Nanobody design against an Oceanospirillales hemerythrin-like protein

The site on this hemerythrin-like domain-containing protein poses a mixed chemical problem. Its helices and loops place greasy methionines, phenylalanines and prolines beside polar and charged groups, and a binder has to accommodate both. All structures and binding effects here are computed predictions, not laboratory measurements.

Target sequence: MANQLNPSVIPQVALDFMNEDHGEAVELVNQLLIAIESDSSTKVSELLKAFFEHNQEHFAREEEQMIRVNFPPYSCHKGEHERVLEEMKTVISEWEASEDRSALQSYLTDTVANWLVNHISTMDTVTAMFVRQHS

Starting nanobody, the first lead: QVKLQESGGGLVQPGESLTLSCAVSVRIEDFGLVGWYRQAPGKQREMVASIIEGDYTVYLDSVKGRFTVSRDNTKNTVKLQMNSLKPEDTAIYYCNAGESFSSGAEHYWGQGTQVTVSS

Modelled complex:
């Protein structure tokens, strides 16, 4: 069986737009995992760019809500978003230089998958509830 | 290595109280988020109560007014006082700490403690 993310392990949070964005992120990860097996390096590069841009836009939407309600751990939450985007830029650069499918697969199945579940279950869950309760 | 250890769970009658405690093996101030989640059979894990930066607290609507989360930075513990317990509060309760201010976003969970409120 392919190492696909199961969407049902991704917790739902109190804000609909975050749940939609999280679902789209999981879908892009799963498309990437299929593309890595499909032999199309062009498709993998296109999906990686789409995945990066999606997360960048998603993080910006979350950060806007955190600013609006004066969310106390905004700096910590934003800092984690920045770390993840920089890590992803590095992985994309390495992919473009080497097309190392095994390294990319490990990044997606280990690093990204674990980060998504943990980040959504903890920081995003609390952020969404705080924003809803202070809107 | 960060370790979280829950204690205080048990079997109680409706209307009774329990206090859960979570011992944290490192400085609890290093986390921007500490708190309690629960998972009932067949349901997703849900946030119950959290303490966030600046000592703000956030509660699940169904427990607000009945549960109180607190922390003791000198003892590195997080507590959940659960009053007026109801059968729907039956779940495994997990301690959580995450989003460190120092470096790396690490999320840590305890192994859980069972709370059962008889129906």
């Amino acid at each position: 069986m392919a190492n696909q993310l199961n969407p049902s392990v991704i917790p739902q949070v109190a804000l609909d737009f975050m749940n939609e964005d999280h679902g789209e992120a999981v879908e892009l990860v799963n498309q990437l995992l299929i593309a890595i097996e499909s032999d199309s390096s062009t498709k993998v590069s296109e999906l990686l760019k789409a995945f990066f841009e999606h997360n960048q836009e998603h993080f910006a939407r979350e950060e806007e809500q955190m600013i609006r309600v004066n969310f106390p751990p905004y700096s910590c939450h934003k800092g984690e978003h920045e770390r993840v985007l920089e890590e992803m830029k590095t992985v994309i650069s390495e992919w473009e230089a080497s097309e190392d499918r095994s390294a990319l697969q490990s990044y997606l199945t280990d690093t990204v998958a674990n980060w998504l579940v943990n980040h959504i279950s903890t920081m995003d869950t609390v952020t969404a509830m705080f924003v809803r309760q202070h809107s | 290595q960060v370790k979280l250890q829950e204690s205080g769970g048990g079997l109680v009658q409706p209307g009774e109280s329990l206090t859960l405690s979570c011992a944290v093996s490192v400085r609890i101030e290093d986390f921007g988020l500490v708190g309690w989640y629960r998972q009932a059979p067949g349901k997703q894990r849900e946030m119950v109560a959290s303490i966030i930066e600046g000592d703000y607290t956030v509660y699940l609507d169904s427990v607000k007014g009945r549960f109180t989360v607190s922390r003791d930075n000198t003892k590195n513990t997080v507590k959940l006082q659960m009053n007026s317990l109801k059968p729907e509060d039956t779940a495994i309760y997990y301690c959580n700490a995450g989003e460190s201010f120092s470096s790396g976003a690490e999320h840590y969970w305890g192994q859980g403690t069972q709370v059962t409120v008889s129906s």

Numbering is sequential along each chain rather than by an antibody scheme. Every swap is made in the binder, starting from the current lead.

Candidate 1. The swap is glycine 32 to phenylalanine, at a CDR1 position with no steady target contact. Binding rises, per the model, and this becomes the current lead. The ring reaches the target's Cys76 and Met123, while the binder's Glu99 lets go of Met123. Covering these nonpolar, sulfur-containing side chains likely explains the gain.

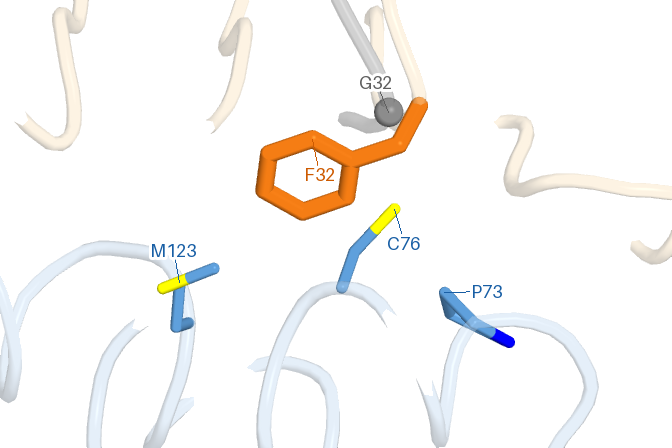
Glycine 32 to phenylalanine near the target's Pro73, Cys76 and Met123, with the old residue gray, the new one orange and the target blue. Only one of the repeated predictions is pictured each time, with dashes for its possible hydrogen bonds; the text follows the consensus of the predictions, so the two can differ.

Candidate 2. Glutamate 53 to phenylalanine replaces a CDR2 side chain resting against the target's Pro72 and Pro73. Predicted affinity is far lower than the current lead's. The model cannot place this binder reliably, so crowding by the ring is only a guess.

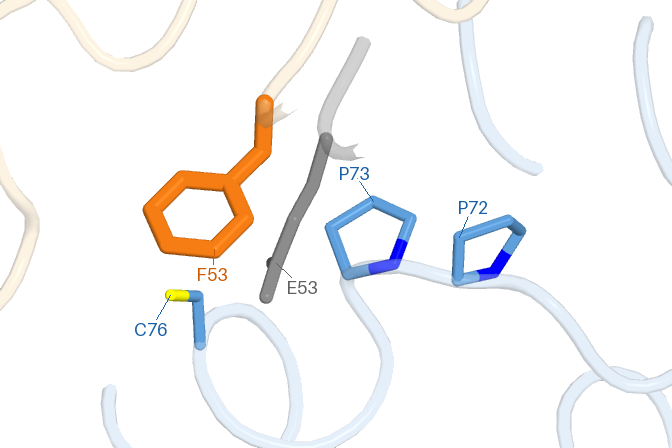
Glutamate 53 to phenylalanine near the target's Pro72, Pro73 and Cys76.

Candidate 3. This pairs tyrosine 59 to phenylalanine in CDR2 with phenylalanine 101 to leucine in CDR3. Tyr59 hydrogen-bonds through its backbone to the target's Gln133, and Phe101 has no steady partner. Our model estimates that the pair diminishes binding. Leu101 reaches the target's Cys76, but the hydrogen bond disappears and the binder's Ile52 trades the target's Pro72 and Phe130 for Val126. Neither swap can be blamed alone.

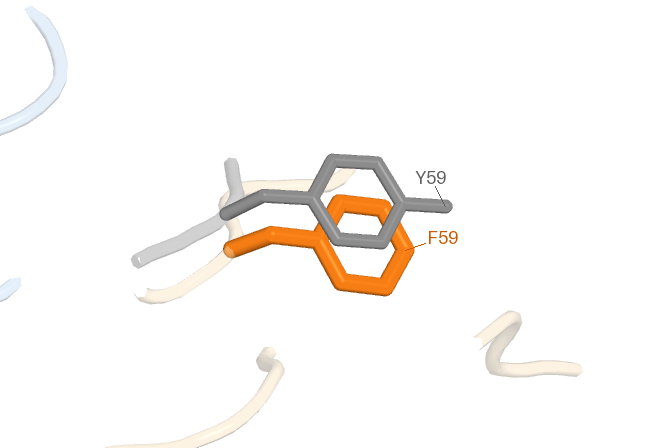
Tyrosine 59 to phenylalanine, with no target residue close enough to draw.

Candidate 4. Glutamate 53 to lysine reverses the charge beside the target's Pro72 and Pro73. Against the current lead, it loses heavily on predicted affinity. Lys53 finds no steady partner, Ile52 slips as before, and the binder's Ala105 loses a backbone hydrogen bond to the target's Glu80. A long, positive side chain seems to fit these prolines poorly.

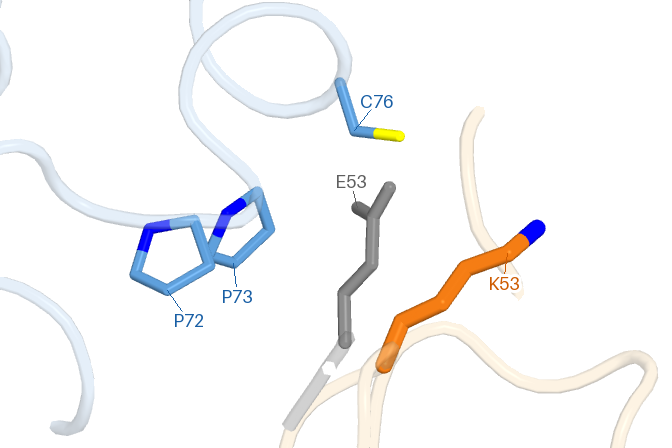
Glutamate 53 to lysine near the target's Pro72, Pro73 and Cys76.

Candidate 5. Tyrosine 56 to phenylalanine removes the hydroxyl from a CDR2 ring touching the target's Pro72 and Phe130. With it, the binder is predicted to hold the target less firmly. Phe56 keeps only Pro72, and Ile52 loses the target's Phe71, Pro72 and Phe130. The hydroxyl may help seat the loop, though it shows no hydrogen bond to the target.

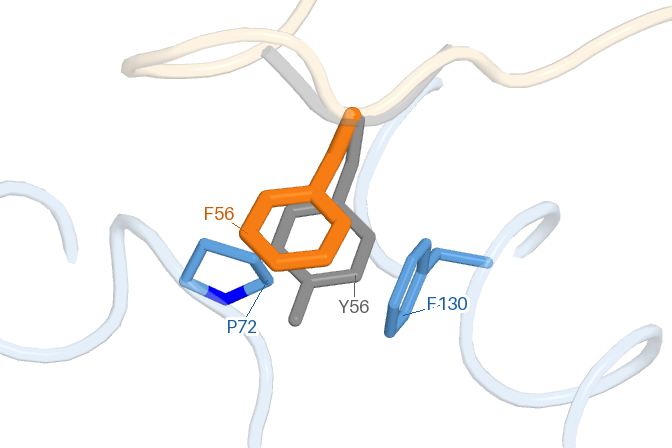
Tyrosine 56 to phenylalanine near the target's Pro72 and Phe130.

Candidate 6. Histidine 107 to glutamine alters a CDR3 residue that lies against the target's Thr122 and hydrogen-bonds to it. In the model, this looks like a worse binder than the current lead. Gln107 keeps the contact without the bond, and CDR2 loosens from the target's Pro72. A flexible amide probably covers this spot less well than a ring.

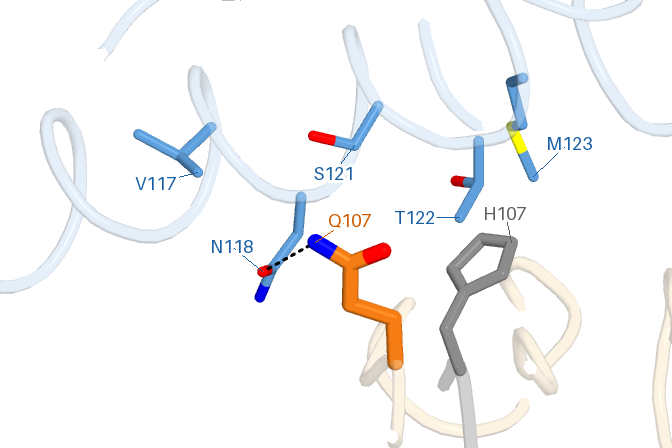
Histidine 107 to glutamine near the target's Asn118, Ser121, Thr122 and Met123.

Candidate 7. Histidine 107 to phenylalanine replaces the same partner of the target's Thr122 with a nonpolar ring. Modelled binding rises, and this becomes the current lead. Phe107 also gives up the hydrogen bond, but touches both Thr122 and Met123 on the target. The added hydrophobic contact apparently outweighs the lost bond.

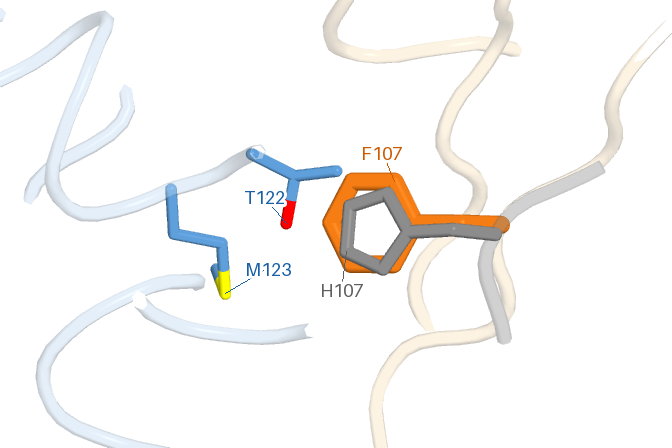
Histidine 107 to phenylalanine near the target's Thr122 and Met123.

Candidate 8. Phenylalanine 32 to histidine changes the ring spanning the target's Cys76 and Met123. Computed affinity is lower than the current lead's. His32 keeps only Cys76, suggesting that a smaller, more polar ring suits this greasy patch less well.

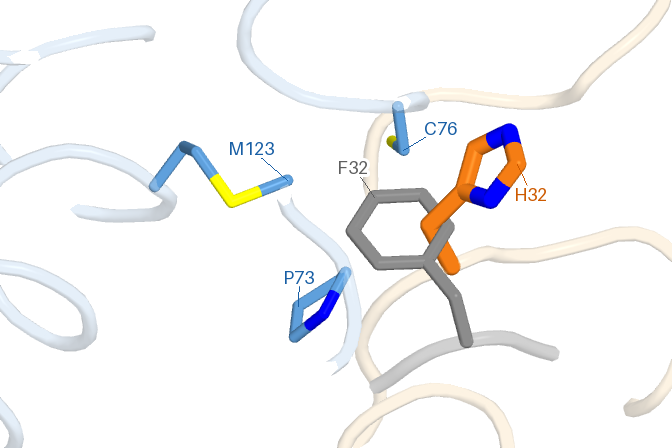
Phenylalanine 32 to histidine near the target's Pro73, Cys76 and Met123.

Candidate 9. Valine 58 to isoleucine enlarges a CDR2 side chain touching the target's Met129 and Phe130. Our model estimates little change in binding, so the current lead stays. Ile58 has the same partners, and its extra carbon seems merely tolerated.

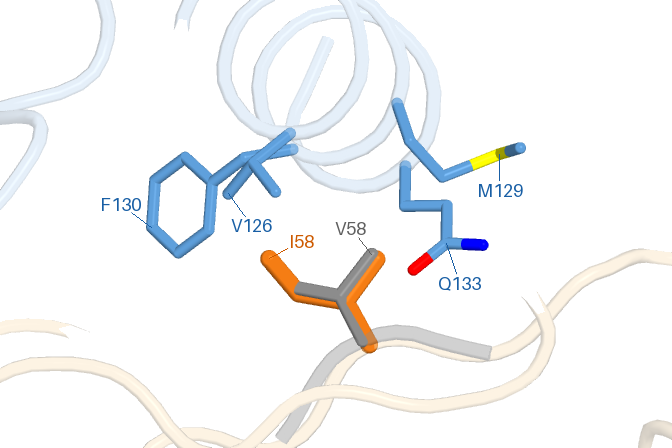
Valine 58 to isoleucine near the target's Val126, Met129, Phe130 and Gln133.

Candidate 10. Phenylalanine 32 to leucine comes with phenylalanine 107 to tryptophan. Both old rings touch the target's Met123, with Phe32 also on Cys76 and Phe107 on Thr122. Against the current lead, the pair loses badly on predicted affinity. Leu32 trades Met123 for the target's Pro73, Trp107 keeps both partners, and the Ala105 bond to the target's Glu80 goes. Resizing both side chains may disturb the fit, but their effects cannot be separated.

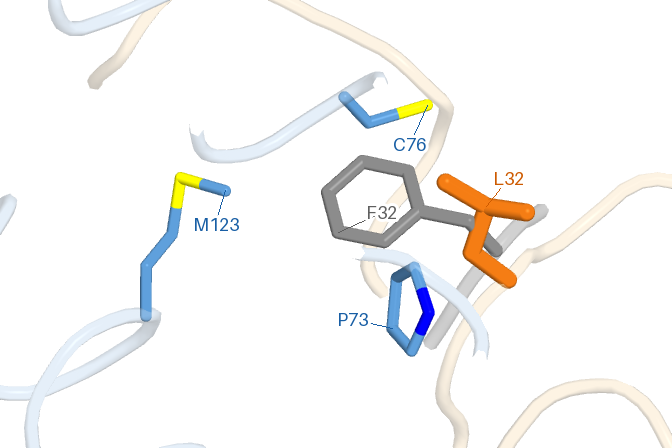
Phenylalanine 32 to leucine near the target's Pro73, Cys76 and Met123.

Candidate 11. Isoleucine 52 to arginine changes the CDR2 residue nestled among the target's Phe71, Pro72, Pro73 and Phe130. With it, the binder is expected to hold the target far less firmly. No dependable complex emerges, plausibly because this nonpolar cluster offers a bulky charge neither room nor a partner.

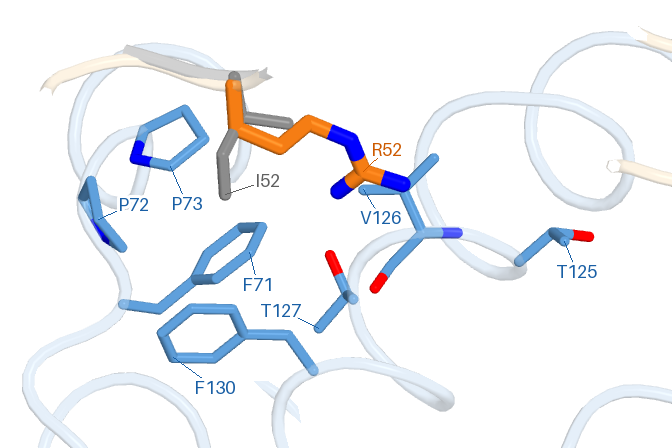
Isoleucine 52 to arginine, laid onto the earlier design's pose, near the target's Phe71, Pro72, Pro73 and Phe130.

Candidate 12. Phenylalanine 32 to isoleucine accompanies glutamate 53 to valine. Phe32 touches the target's Cys76 and Met123, and Glu53 its Pro72 and Pro73. The modelled variant looks neither better nor worse than the current lead, which stays. Ile32 keeps only Cys76, Val53 keeps both prolines, and the binder's Leu33 leaves the target's Val126. The swaps could each be neutral or could offset one another.

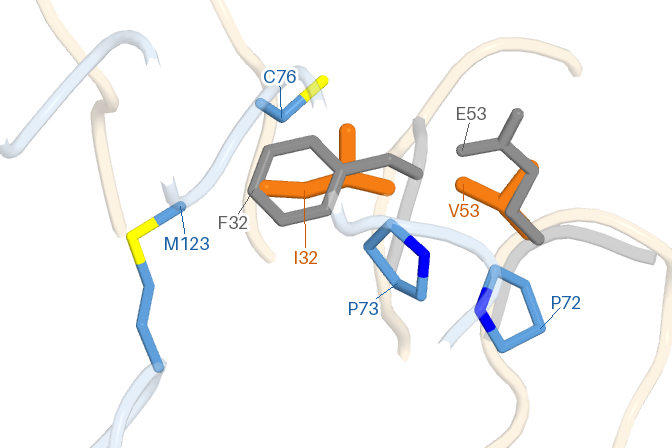
Phenylalanine 32 to isoleucine and glutamate 53 to valine near the target's Pro72, Pro73, Cys76 and Met123.

Candidate 13. Phenylalanine 107 to lysine replaces the ring on the target's Thr122 and Met123. Binding drops sharply, per the model. Lys107 only grazes Thr122, the binder shifts, and its Phe32 and Leu33 come away from their partners. A charged chain probably cannot replace the ring's nonpolar surface.

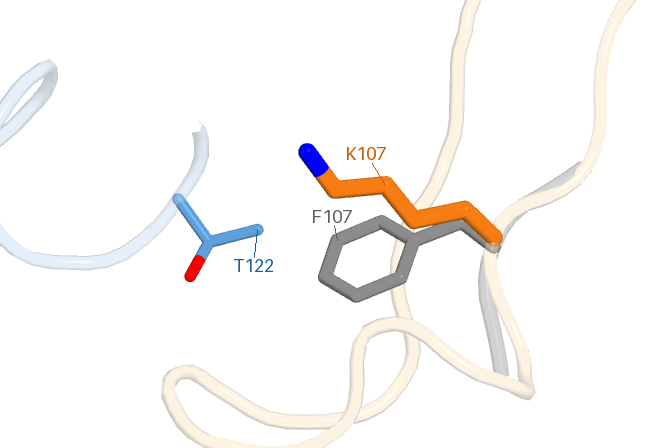
Phenylalanine 107 to lysine near the target's Thr122, with the old binder laid onto the new pose.

Candidate 14. Glutamate 53 to threonine comes with serine 103 to isoleucine in CDR3. Glu53 lies against the target's Pro72 and Pro73, while Ser103 only brushes its Arg83. Predicted affinity is similar to that of the current lead, which is kept. Thr53 retains both prolines and Ile103 settles against Arg83. Together with the valine result, this suggests position 53 can do without its charge if the replacement is compact.

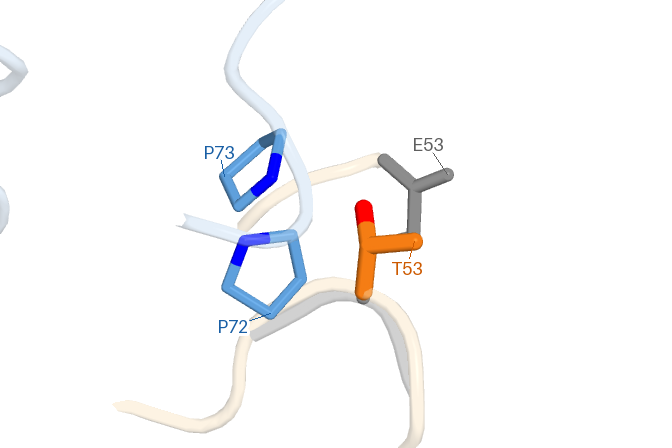
Glutamate 53 to threonine near the target's Pro72 and Pro73.

Candidate 15. Phenylalanine 107 to arginine again replaces the ring touching the target's Thr122 and Met123. Our model estimates that it greatly diminishes binding. Arg107 keeps only Thr122, and the binder shifts, detaching its Phe32 and Leu33. The likeness to lysine suggests that long, positive side chains are unwelcome here.

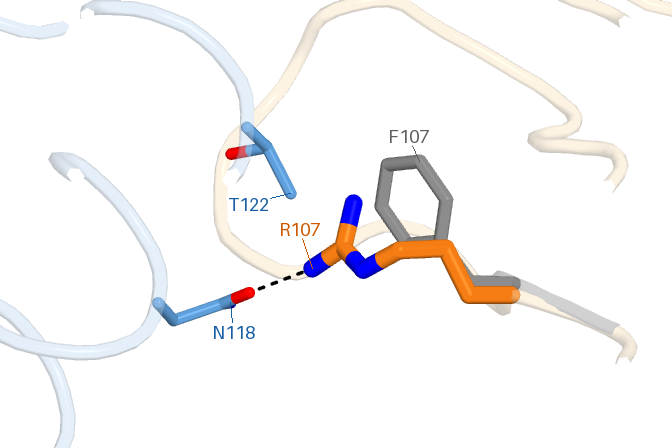
Phenylalanine 107 to arginine near the target's Asn118 and Thr122, with the old binder laid onto the new pose.

Candidate 16. Leucine 33 to methionine in CDR1 joins glycine 104 to arginine in CDR3. Leu33 touches the target's Val126, and Gly104 skims its Glu80 and Arg83. Against the current lead, the pair wins on predicted affinity and takes over. Met33 keeps Val126, Arg104 lies against Arg83, and the binder's Ala105 gains side-by-side contact with Glu80. The added contact may outweigh repulsion between the arginines, but neither swap earns the credit alone.

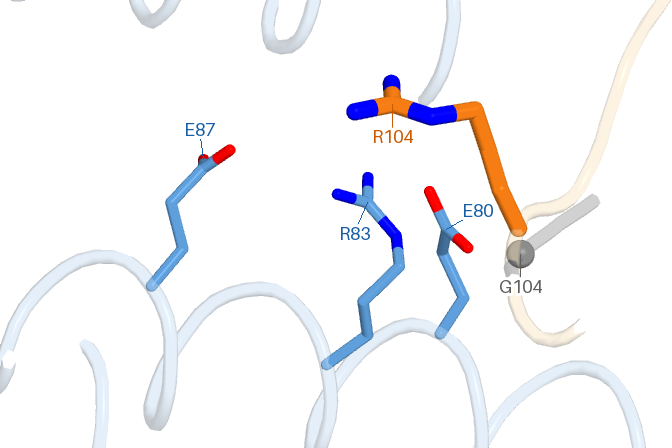
Glycine 104 to arginine near the target's Glu80, Arg83 and Glu87.

The best design overall is candidate 16, predicted to bind far better than the start. It carries glycine 32 to phenylalanine, leucine 33 to methionine, glycine 104 to arginine and histidine 107 to phenylalanine.

Final sequence: QVKLQESGGGLVQPGESLTLSCAVSVRIEDFFMVGWYRQAPGKQREMVASIIEGDYTVYLDSVKGRFTVSRDNTKNTVKLQMNSLKPEDTAIYYCNAGESFSSRAEFYWGQGTQVTVSS

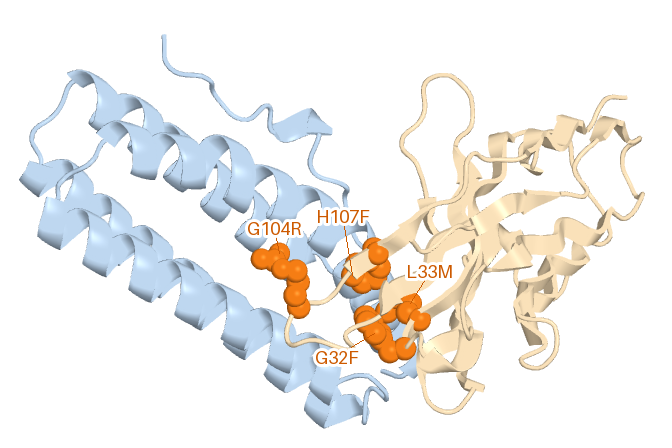
The final complex, with the target pale blue, the binder pale orange and side chains that differ from the start as orange spheres.

The predictions favor nonpolar coverage of this site. Phenylalanines at binder positions 32 and 107 flank the target's Met123, with Met33 on its Val126. In CDR2, they favor Ile52 in the target's proline and phenylalanine cluster, tyrosine at 56, valine or isoleucine at 58, and glutamate or perhaps a compact residue at 53. Arg104 is supported only alongside Met33.

The final model also has polar anchors: the binder's Asp61 with the target's Arg132 and Gln133, and the binder's Tyr37, Gln44, Tyr59 and Ala105 hydrogen-bonded to the target's Ser121, Ser8, Gln133 and Glu80, respectively. Of these, only Tyr59 is swapped, and never alone. The predictions argue against histidine at 32, glutamine at 107 and phenylalanine at 56, and most strongly against phenylalanine at 53 or long, positive side chains at 52, 53 and 107.